# Reading a nanobody interface, mutation by mutation

Our starting design is a 116-residue nanobody that sits against a helix and neighbouring loops of its target, a thioredoxin-like fold domain-containing protein from Bacteroidales.

Starting design: EVQLVESGGGLVQPGRSLTLSCAASGFPVSTWATGWYRQAPGKQRELVAIINSRGTIYADSVKGRFTISRDNAKNSIYLQMNSLRPEDTALYYCAAWSETYDRFYWGQGTQVTVSS

Target: MEIIVLGTGCPNCKTTYDRVAKVMADTNSTATLKKEEDILEIVKYNIMSLPAVVVDGEVKIKGYVPTEEEIKQVIN

Co-folded model of the target and the binder:
């Protein structure tokens, strides 16, 4: 499982990344976590709002900072 | 105040060329990611091309036919559209991405119609 947080370095994007990392630690996830900050790469996902969370190439969350519960649901 | 004003749209025959222009104000085009999106009737707005200081991305449907460029002195963005097809018919929007506000800014759009 690969999890990518899409964001250009804004506070909401950093919060999203940190929250995903926390949920992964809390659930002992073996997934990989990456960050994509280049808007040219981000637009390839056909999204127009950030932050976003991508799981195994599929956009699961876009345009807001997810709660920990939402993150648990999409990385399960 | 960020403003984007598109021009250059029109009715053209298949196989012909058209150049779209976008005059930007309120930010320097050299430092933002800027580009073009389009929306055909009944479809979602889709990426055409976007450029920043690191590179350029094109939608697969326009690669080899469209070229994005910018002129930092005129603070303007251009889209050269060659070998136009009826499928390119859409309202074309100039777009700019603000890393500060995490949003796109949009122009009002310029209509491109490709028809016999």
């Amino acid at each position: 499982m690969e999890i990518i947080v899409l964001g250009t370095g804004c506070p909401n994007c950093k919060t999203t990344y940190d929250r995903v990392a926390k949920v992964m630690a809390d659930t002992n996830s073996t997934a990989t976590l990456k960050k994509e900050e280049d808007i040219l790469e981000i637009v390839k996902y056909n999204i127009m709002s950030l932050p976003a969370v991508v799981v195994d190439g599929e956009v699961k969350i876009k345009g807001y900072v997810p709660t920990e519960e939402e993150i648990k649901q999409v990385i399960n | 105040e960020v403003q984007l004003v598109e021009s250059g749209g029109g009715l053209v025959q298949p196989g012909r060329s058209l150049t779209l222009s976008c005059a930007a104000s309120g930010f320097p085009v050299s430092t933002w990611a800027t580009g073009w999106y389009r929306q055909a009737p009944g479809k979602q707005r889709e990426l055409v091309a976007i450029i920043n200081s690191r590179g350029t991305i094109y939608a697969d449907s326009v690669k080899g036919r469209f070229t994005i460029s910018r002129d930092n002195a005129k603070n303007s963005i251009y889209l050269q559209m060659n070998s136009l097809r009826p499928e390119d018919t859409a309202l074309y929007y100039c777009a700019a991405w603000s890393e500060t506000y995490d949003r796109f800014y949009w122009g009002q759009g310029t209509q491109v119609t490709v028809s016999s």

Residues are numbered sequentially along each chain, not by an antibody scheme. From the binder's CDR2, Ile50, Asn52 and Ile57 cover the target helix at Leu40, Val43 and Lys44, while Arg54 pairs with target Asp38. In CDR3, Trp97 rests against target Thr8, Ile39 and Leu50, and Asp102 reaches target Thr8 and Cys10. The binder's Tyr37, Arg45, Phe104 and Trp106 surround target Met48.

Every structure here, and every verdict on binding, is computed rather than measured. Each design is made from, and compared with, the best so far, called the incumbent.

## 1. G55A

Problem: Does G55A make the nanobody a weaker binder?

Solution: No, predicted binding is about unchanged. Gly55 in CDR2 only grazes target Leu40, and alanine's added methyl does likewise. Binder Phe104 picks up contact with target Val43, to no evident benefit. The starting design remains the incumbent.

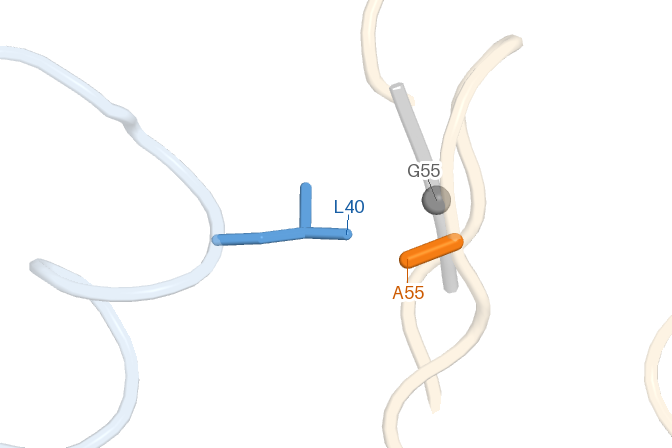
G55A beside target Leu40, with the old side chain in gray, the new one in orange and target residues in blue. Dashes in these pictures mark polar contacts in a single prediction; a bond that most other predictions lack is treated as absent in the text.

## 2. G55F

Problem: What binding outcome should we expect from G55F?

Solution: Binding is likely impaired. Where glycine sits lightly beside target Leu40, the phenylalanine design cannot be placed reliably. A rigid ring may be hard to accommodate here, but we have no contacts to check that against. We keep Gly55.

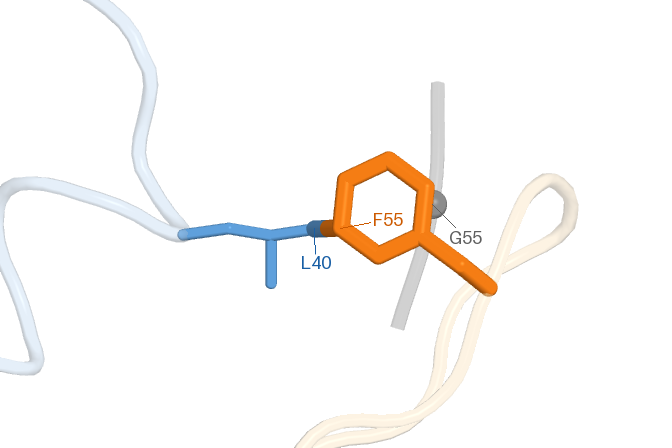
G55F beside target Leu40.

## 3. D102I

Problem: Does D102I give better affinity than the incumbent has?

Solution: No, predicted affinity is about equal. Asp102 in CDR3 hydrogen-bonds to target Thr8 and leans on Cys10, whereas isoleucine keeps only the Cys10 contact. Perhaps its nonpolar surface offsets the missing hydrogen bond. The incumbent stands.

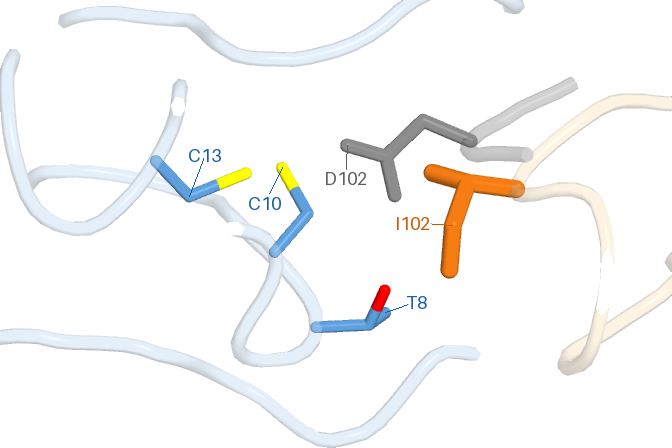
D102I with target Thr8, Cys10 and Cys13.

## 4. R54S

Problem: Is it true that R54S would leave binding unaffected?

Solution: Yes, in the prediction it is essentially unaffected. Arg54 in CDR2 forms a salt bridge with target Asp38, while the short serine makes no lasting contact. The bridge seems to be worth little, as is common when water competes for the charges. The mutation is not carried forward.

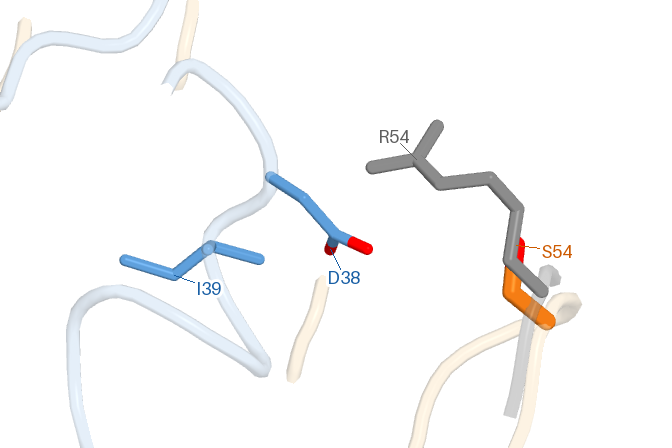
R54S with target Asp38 and Ile39.

## 5. G55V and F104N

Problem: How would G55V with F104N change engagement with the target?

Solution: Together they weaken predicted engagement. In the incumbent, Gly55 skims target Leu40 and Phe104 in CDR3 lies against target Met48; the new design has no dependable pose. Removing a ring from beside methionine could hurt, as could branching at position 55, and we cannot separate the two. Neither is kept.

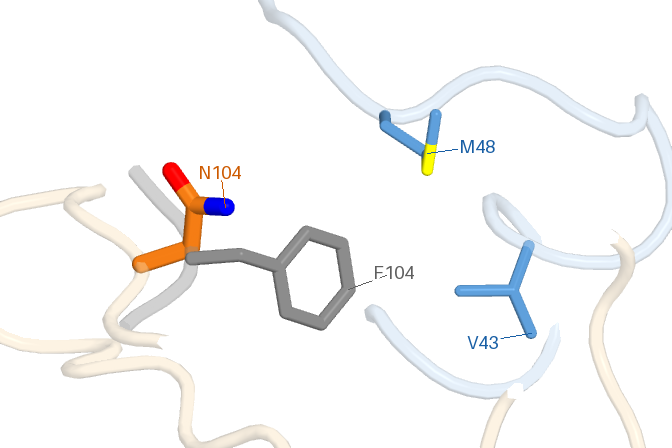
F104N, laid onto the earlier design's pose, with target Val43 and Met48.

## 6. D102H

Problem: May I ask whether D102H is bad news for binding?

Solution: No, the prediction is good news. Like aspartate, histidine hydrogen-bonds to target Thr8 and touches Cys10, but it also packs against Thr8. Its ring plausibly suits this loop by combining polar atoms, which isoleucine's side chain lacks, with a broader face than aspartate offers. This design becomes the incumbent.

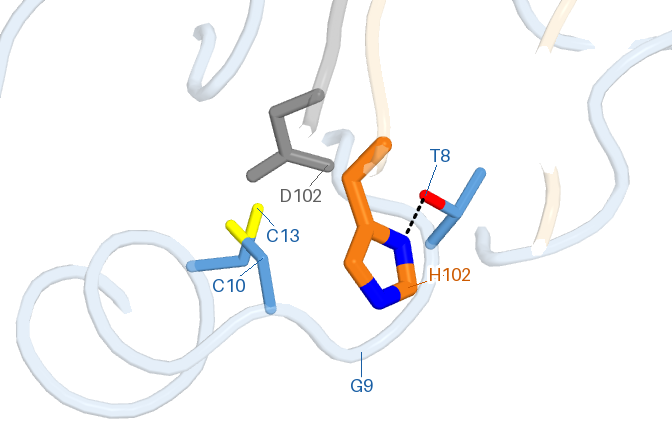
D102H with target Thr8, Gly9, Cys10 and Cys13.

## 7. W97K

Problem: Does W97K make this a weaker binder?

Solution: Yes, it is predicted to be weaker. Trp97 spans target Thr8, Ile39 and Leu50; lysine keeps Ile39 and hydrogen-bonds to Thr8, but gives up Leu50. Binder Ala33 gains contact with target Ile39, and binder Glu99 a backbone hydrogen bond with target Thr8. However, binder His102 loses its hold on Thr8, and binder Ile50 leaves target Leu40. A flexible, charged chain seems a poor match for this largely nonpolar patch. The incumbent stays.

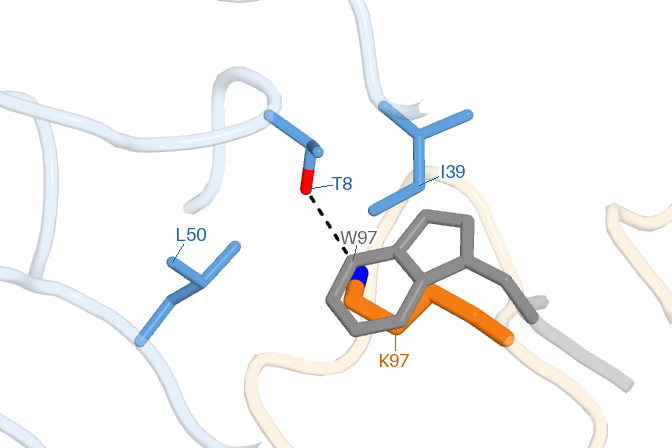
W97K with target Thr8, Ile39 and Leu50.

## 8. N52L and F104M

Problem: What is the expected outcome of N52L with F104M?

Solution: Binding is likely to be severely impaired. Binder Asn52 ordinarily meets target Leu40, and binder Phe104 target Met48, but this design's placement is too uncertain to read. Both replacements are hydrophobic, so matching greasy with greasy is apparently not enough. We cannot apportion the blame, and we keep neither.

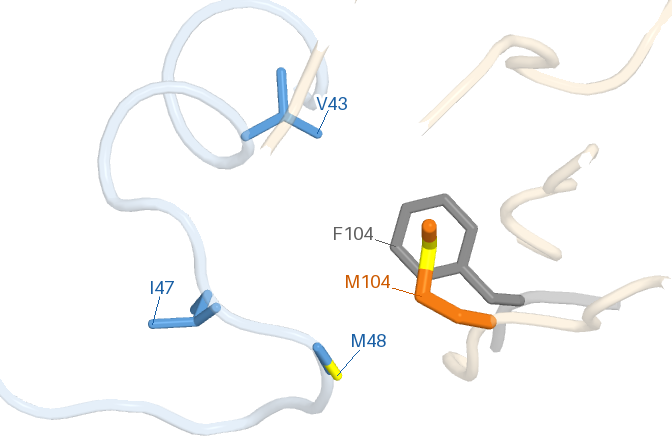
F104M with target Val43, Ile47 and Met48.

## 9. F104W

Problem: Does F104W improve on the incumbent's affinity?

Solution: No, computed affinity is poorer. Tryptophan retains phenylalanine's contact with target Met48 and extends to Ile39 and Val43, yet the backbone hydrogen bond between framework Leu47 and target Asn46 disappears. The larger ring may nudge the framework out of position, costing more than it adds. Phe104 stays.

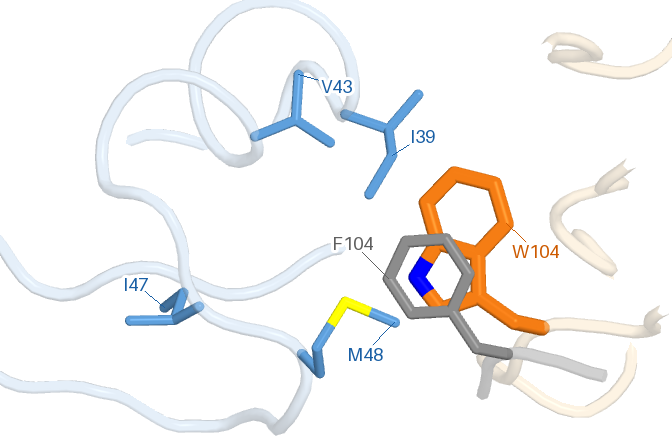
F104W with target Ile39, Val43, Ile47 and Met48.

## 10. I57T and E99Q

Problem: Is it true that I57T with E99Q would leave binding unaffected?

Solution: No, binding is predicted to rise. In CDR2, Ile57 lies against target Leu40 and Lys44; threonine, with its hydroxyl, hydrogen-bonds to the Leu40 backbone and touches Val43 and Lys44. In CDR3, Glu99 scarcely reaches target Ile39, whereas neutral glutamine hydrogen-bonds to the backbone of target Thr8. These bonds may outweigh binder Ile50's lost contact with Leu40, though this design cannot credit either mutation alone. Both enter the new incumbent.

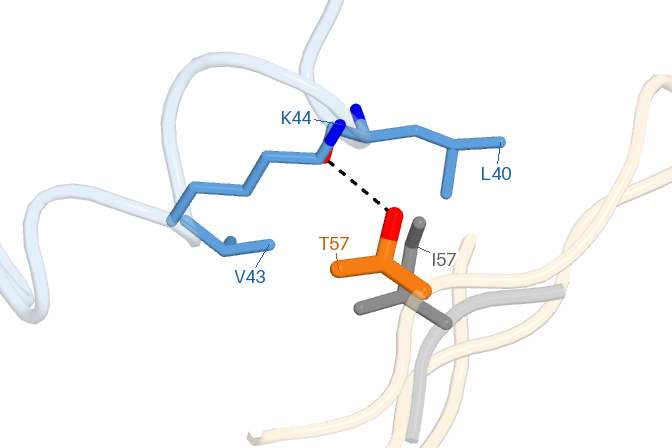
I57T with target Leu40, Val43 and Lys44.

## 11. G55R

Problem: How would G55R change the binder's engagement?

Solution: Modelled engagement stays much the same. Unlike glycine, arginine settles against target Leu40 and forms salt bridges with target Asp38 and Glu41. Binder Ile50 regains Leu40, but binder Arg54 loses its bridge to Asp38, so the gain may be partly an exchange between arginines. The incumbent is retained.

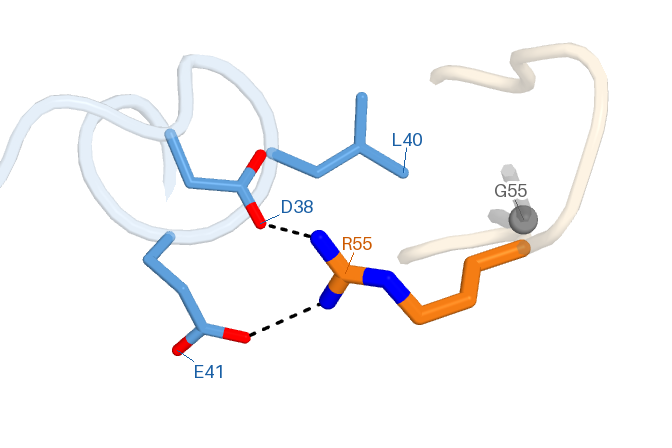
G55R with target Asp38, Leu40 and Glu41.

## 12. N52R

Problem: Would you say N52R is bad news for binding?

Solution: Yes, the prediction is bad news. Arginine preserves asparagine's contact with target Leu40 and adds a salt bridge to target Asp38, while binder Ile50 returns to Leu40. These contacts do not explain the decline, although confining a long, charged side chain may carry a cost. We keep Asn52.

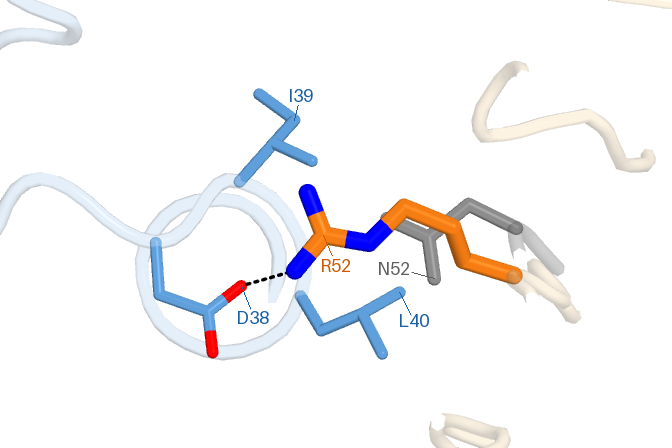
N52R with target Asp38, Ile39 and Leu40.

## 13. R54H

Problem: Does R54H weaken the binder?

Solution: No, computed binding is essentially unchanged. Histidine gives up the salt bridge with target Asp38 and merely brushes Leu40. As with serine, the bridge appears dispensable. The incumbent carries on.

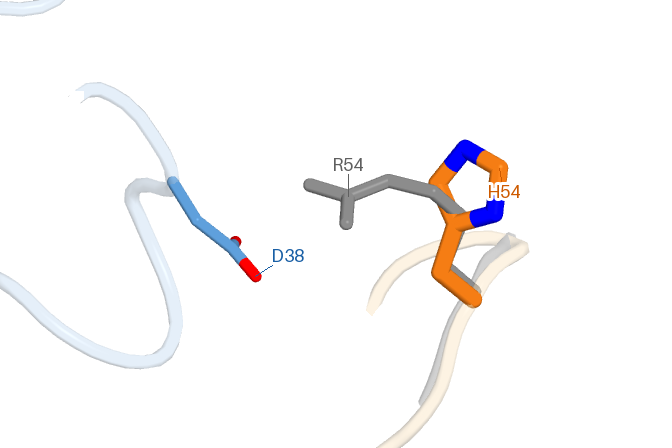
R54H near target Asp38.

## 14. R54Y

Problem: What should we expect of R54Y relative to the incumbent?

Solution: Binding is likely comparable. Tyrosine also trades the bridge to target Asp38 for a glancing touch on Leu40, and its ring seems to find little to rest on. Arg54 remains.

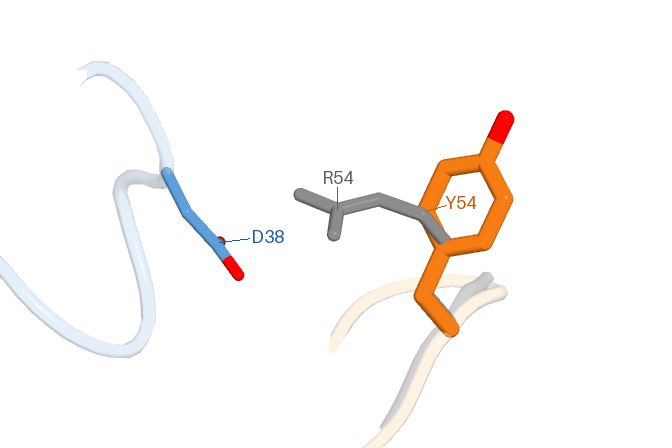
R54Y near target Asp38.

## 15. W97F

Problem: Does W97F give better affinity than the incumbent has?

Solution: Yes, predicted affinity is better. Phenylalanine covers target Thr8, Ile39 and Leu50 just as tryptophan does, and binder Gln99 now also nestles against Thr8. The smaller ring may leave CDR3 room to settle while preserving the nonpolar face that lysine lacks. This design is the new incumbent.

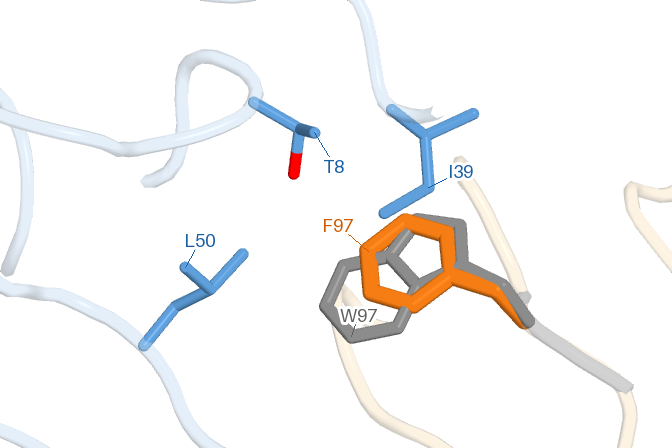
W97F with target Thr8, Ile39 and Leu50.

## 16. N52S

Problem: Is it true that N52S would make no difference to binding?

Solution: No, binding is expected to drop. Serine hardly reaches target Leu40, which asparagine contacts, and binder Gln99 loses its packing against target Thr8. Since the longer arginine also fares worse, position 52 may need something close to asparagine's size and shape. Asn52 is retained.

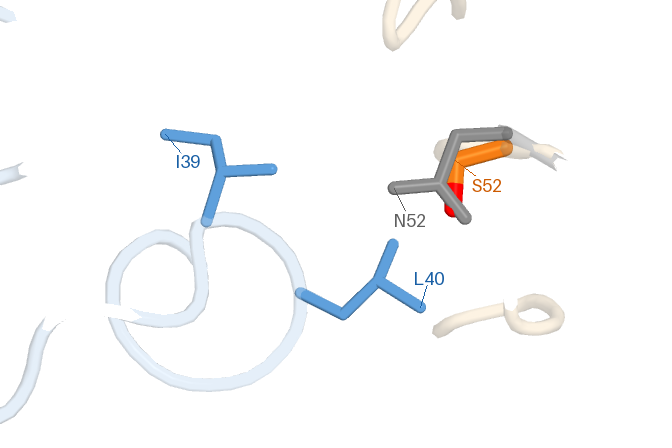
N52S with target Ile39 and Leu40.

## 17. T57I

Problem: How would T57I alter engagement with the target?

Solution: It leaves predicted engagement about level. Restoring isoleucine gives up the hydrogen bond to the target's Leu40 backbone and the Val43 contact, leaving nonpolar packing against Leu40 and Lys44. This hints that E99Q matters more in design 10, although position 97 has changed in between. The incumbent keeps Thr57.

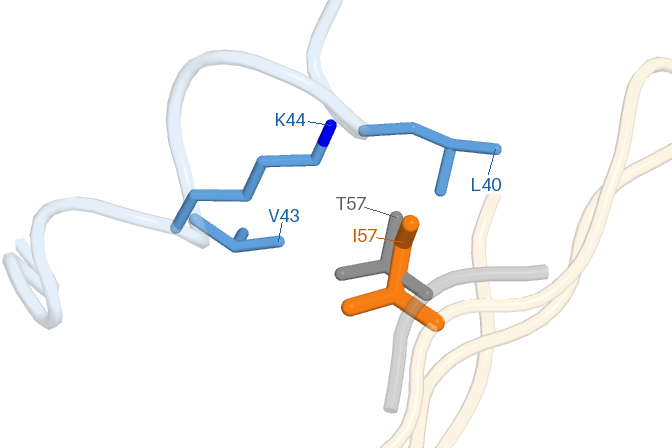
T57I with target Leu40, Val43 and Lys44.

## 18. A33M and F97N

Problem: May I ask whether A33M with F97N is bad news for binding?

Solution: Yes, the prediction is very bad news. Ala33 in CDR1 and Phe97 in CDR3 both touch target Ile39, with the ring also covering Thr8 and Leu50. No trustworthy pose emerges for the new design. Methionine may crowd the site, asparagine may leave nonpolar surface uncovered, or both. Neither is carried forward.

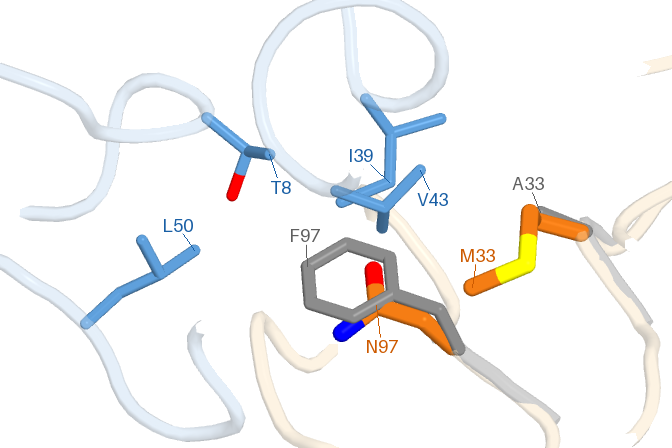
F97N and A33M with target Thr8, Ile39, Val43 and Leu50.

## 19. G55P

Problem: Does G55P make the nanobody a weaker binder?

Solution: Yes, far weaker by prediction. Proline, like glycine, only grazes target Leu40, but nearby binder Thr57 loses its hydrogen bond to the Leu40 backbone and its contact with target Val43. New contacts from binder Ile50 to Leu40 and binder Phe104 to Val43 do not compensate. Proline's constrained backbone may distort the CDR2 turn. We keep Gly55.

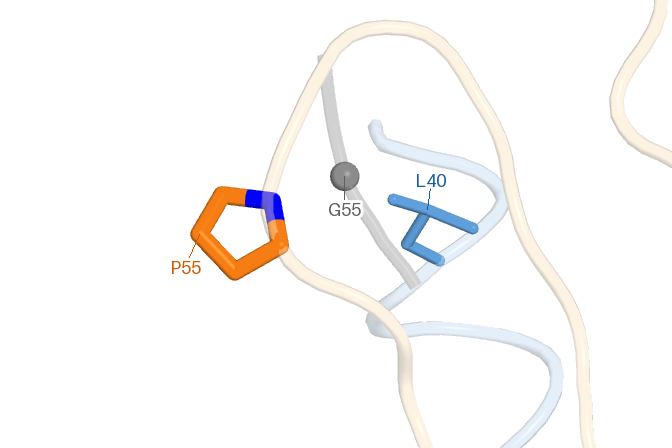
G55P beside target Leu40.

## What the target asks of a binder

The best overall is design 15, carrying I57T, W97F, E99Q and D102H. It is predicted to bind far better than the starting design, with moderate confidence in the modelled interface.

Final design: EVQLVESGGGLVQPGRSLTLSCAASGFPVSTWATGWYRQAPGKQRELVAIINSRGTTYADSVKGRFTISRDNAKNSIYLQMNSLRPEDTALYYCAAFSQTYHRFYWGQGTQVTVSS

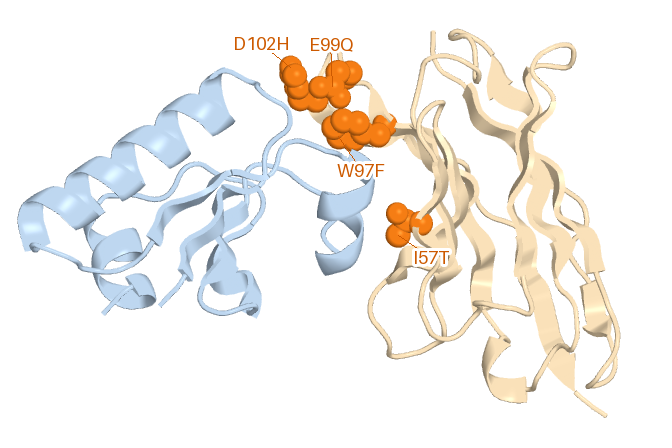
The final complex, with the target in pale blue, the binder in pale orange and the side chains that differ from the start as orange spheres.

In CDR3, the predictions favor a compact aromatic ring at position 97, over target Thr8, Ile39 and Leu50. Along the target loop from Thr8 to Cys10, they favor side chains that both pack and hydrogen-bond: histidine at binder position 102 and, less certainly, glutamine at 99. Target Met48 is best served, among the residues tried, by binder Phe104, alongside framework Tyr37, Arg45 and Trp106.

Against the target helix, the favored binder keeps Ala33, Leu47, Ile50 and the mid-sized Asn52, with either threonine or isoleucine at 57. Binder position 54 accepts varied side chains, and salt bridges to target Asp38 and Glu41 bring no clear predicted gain.

On the binder, the predictions argue against proline or phenylalanine at 55, serine or arginine at 52, lysine at 97 and tryptophan at 104. Overall, they favor well-fitted rings on this target's nonpolar patches and hydrogen-bonding partners beside its Thr8.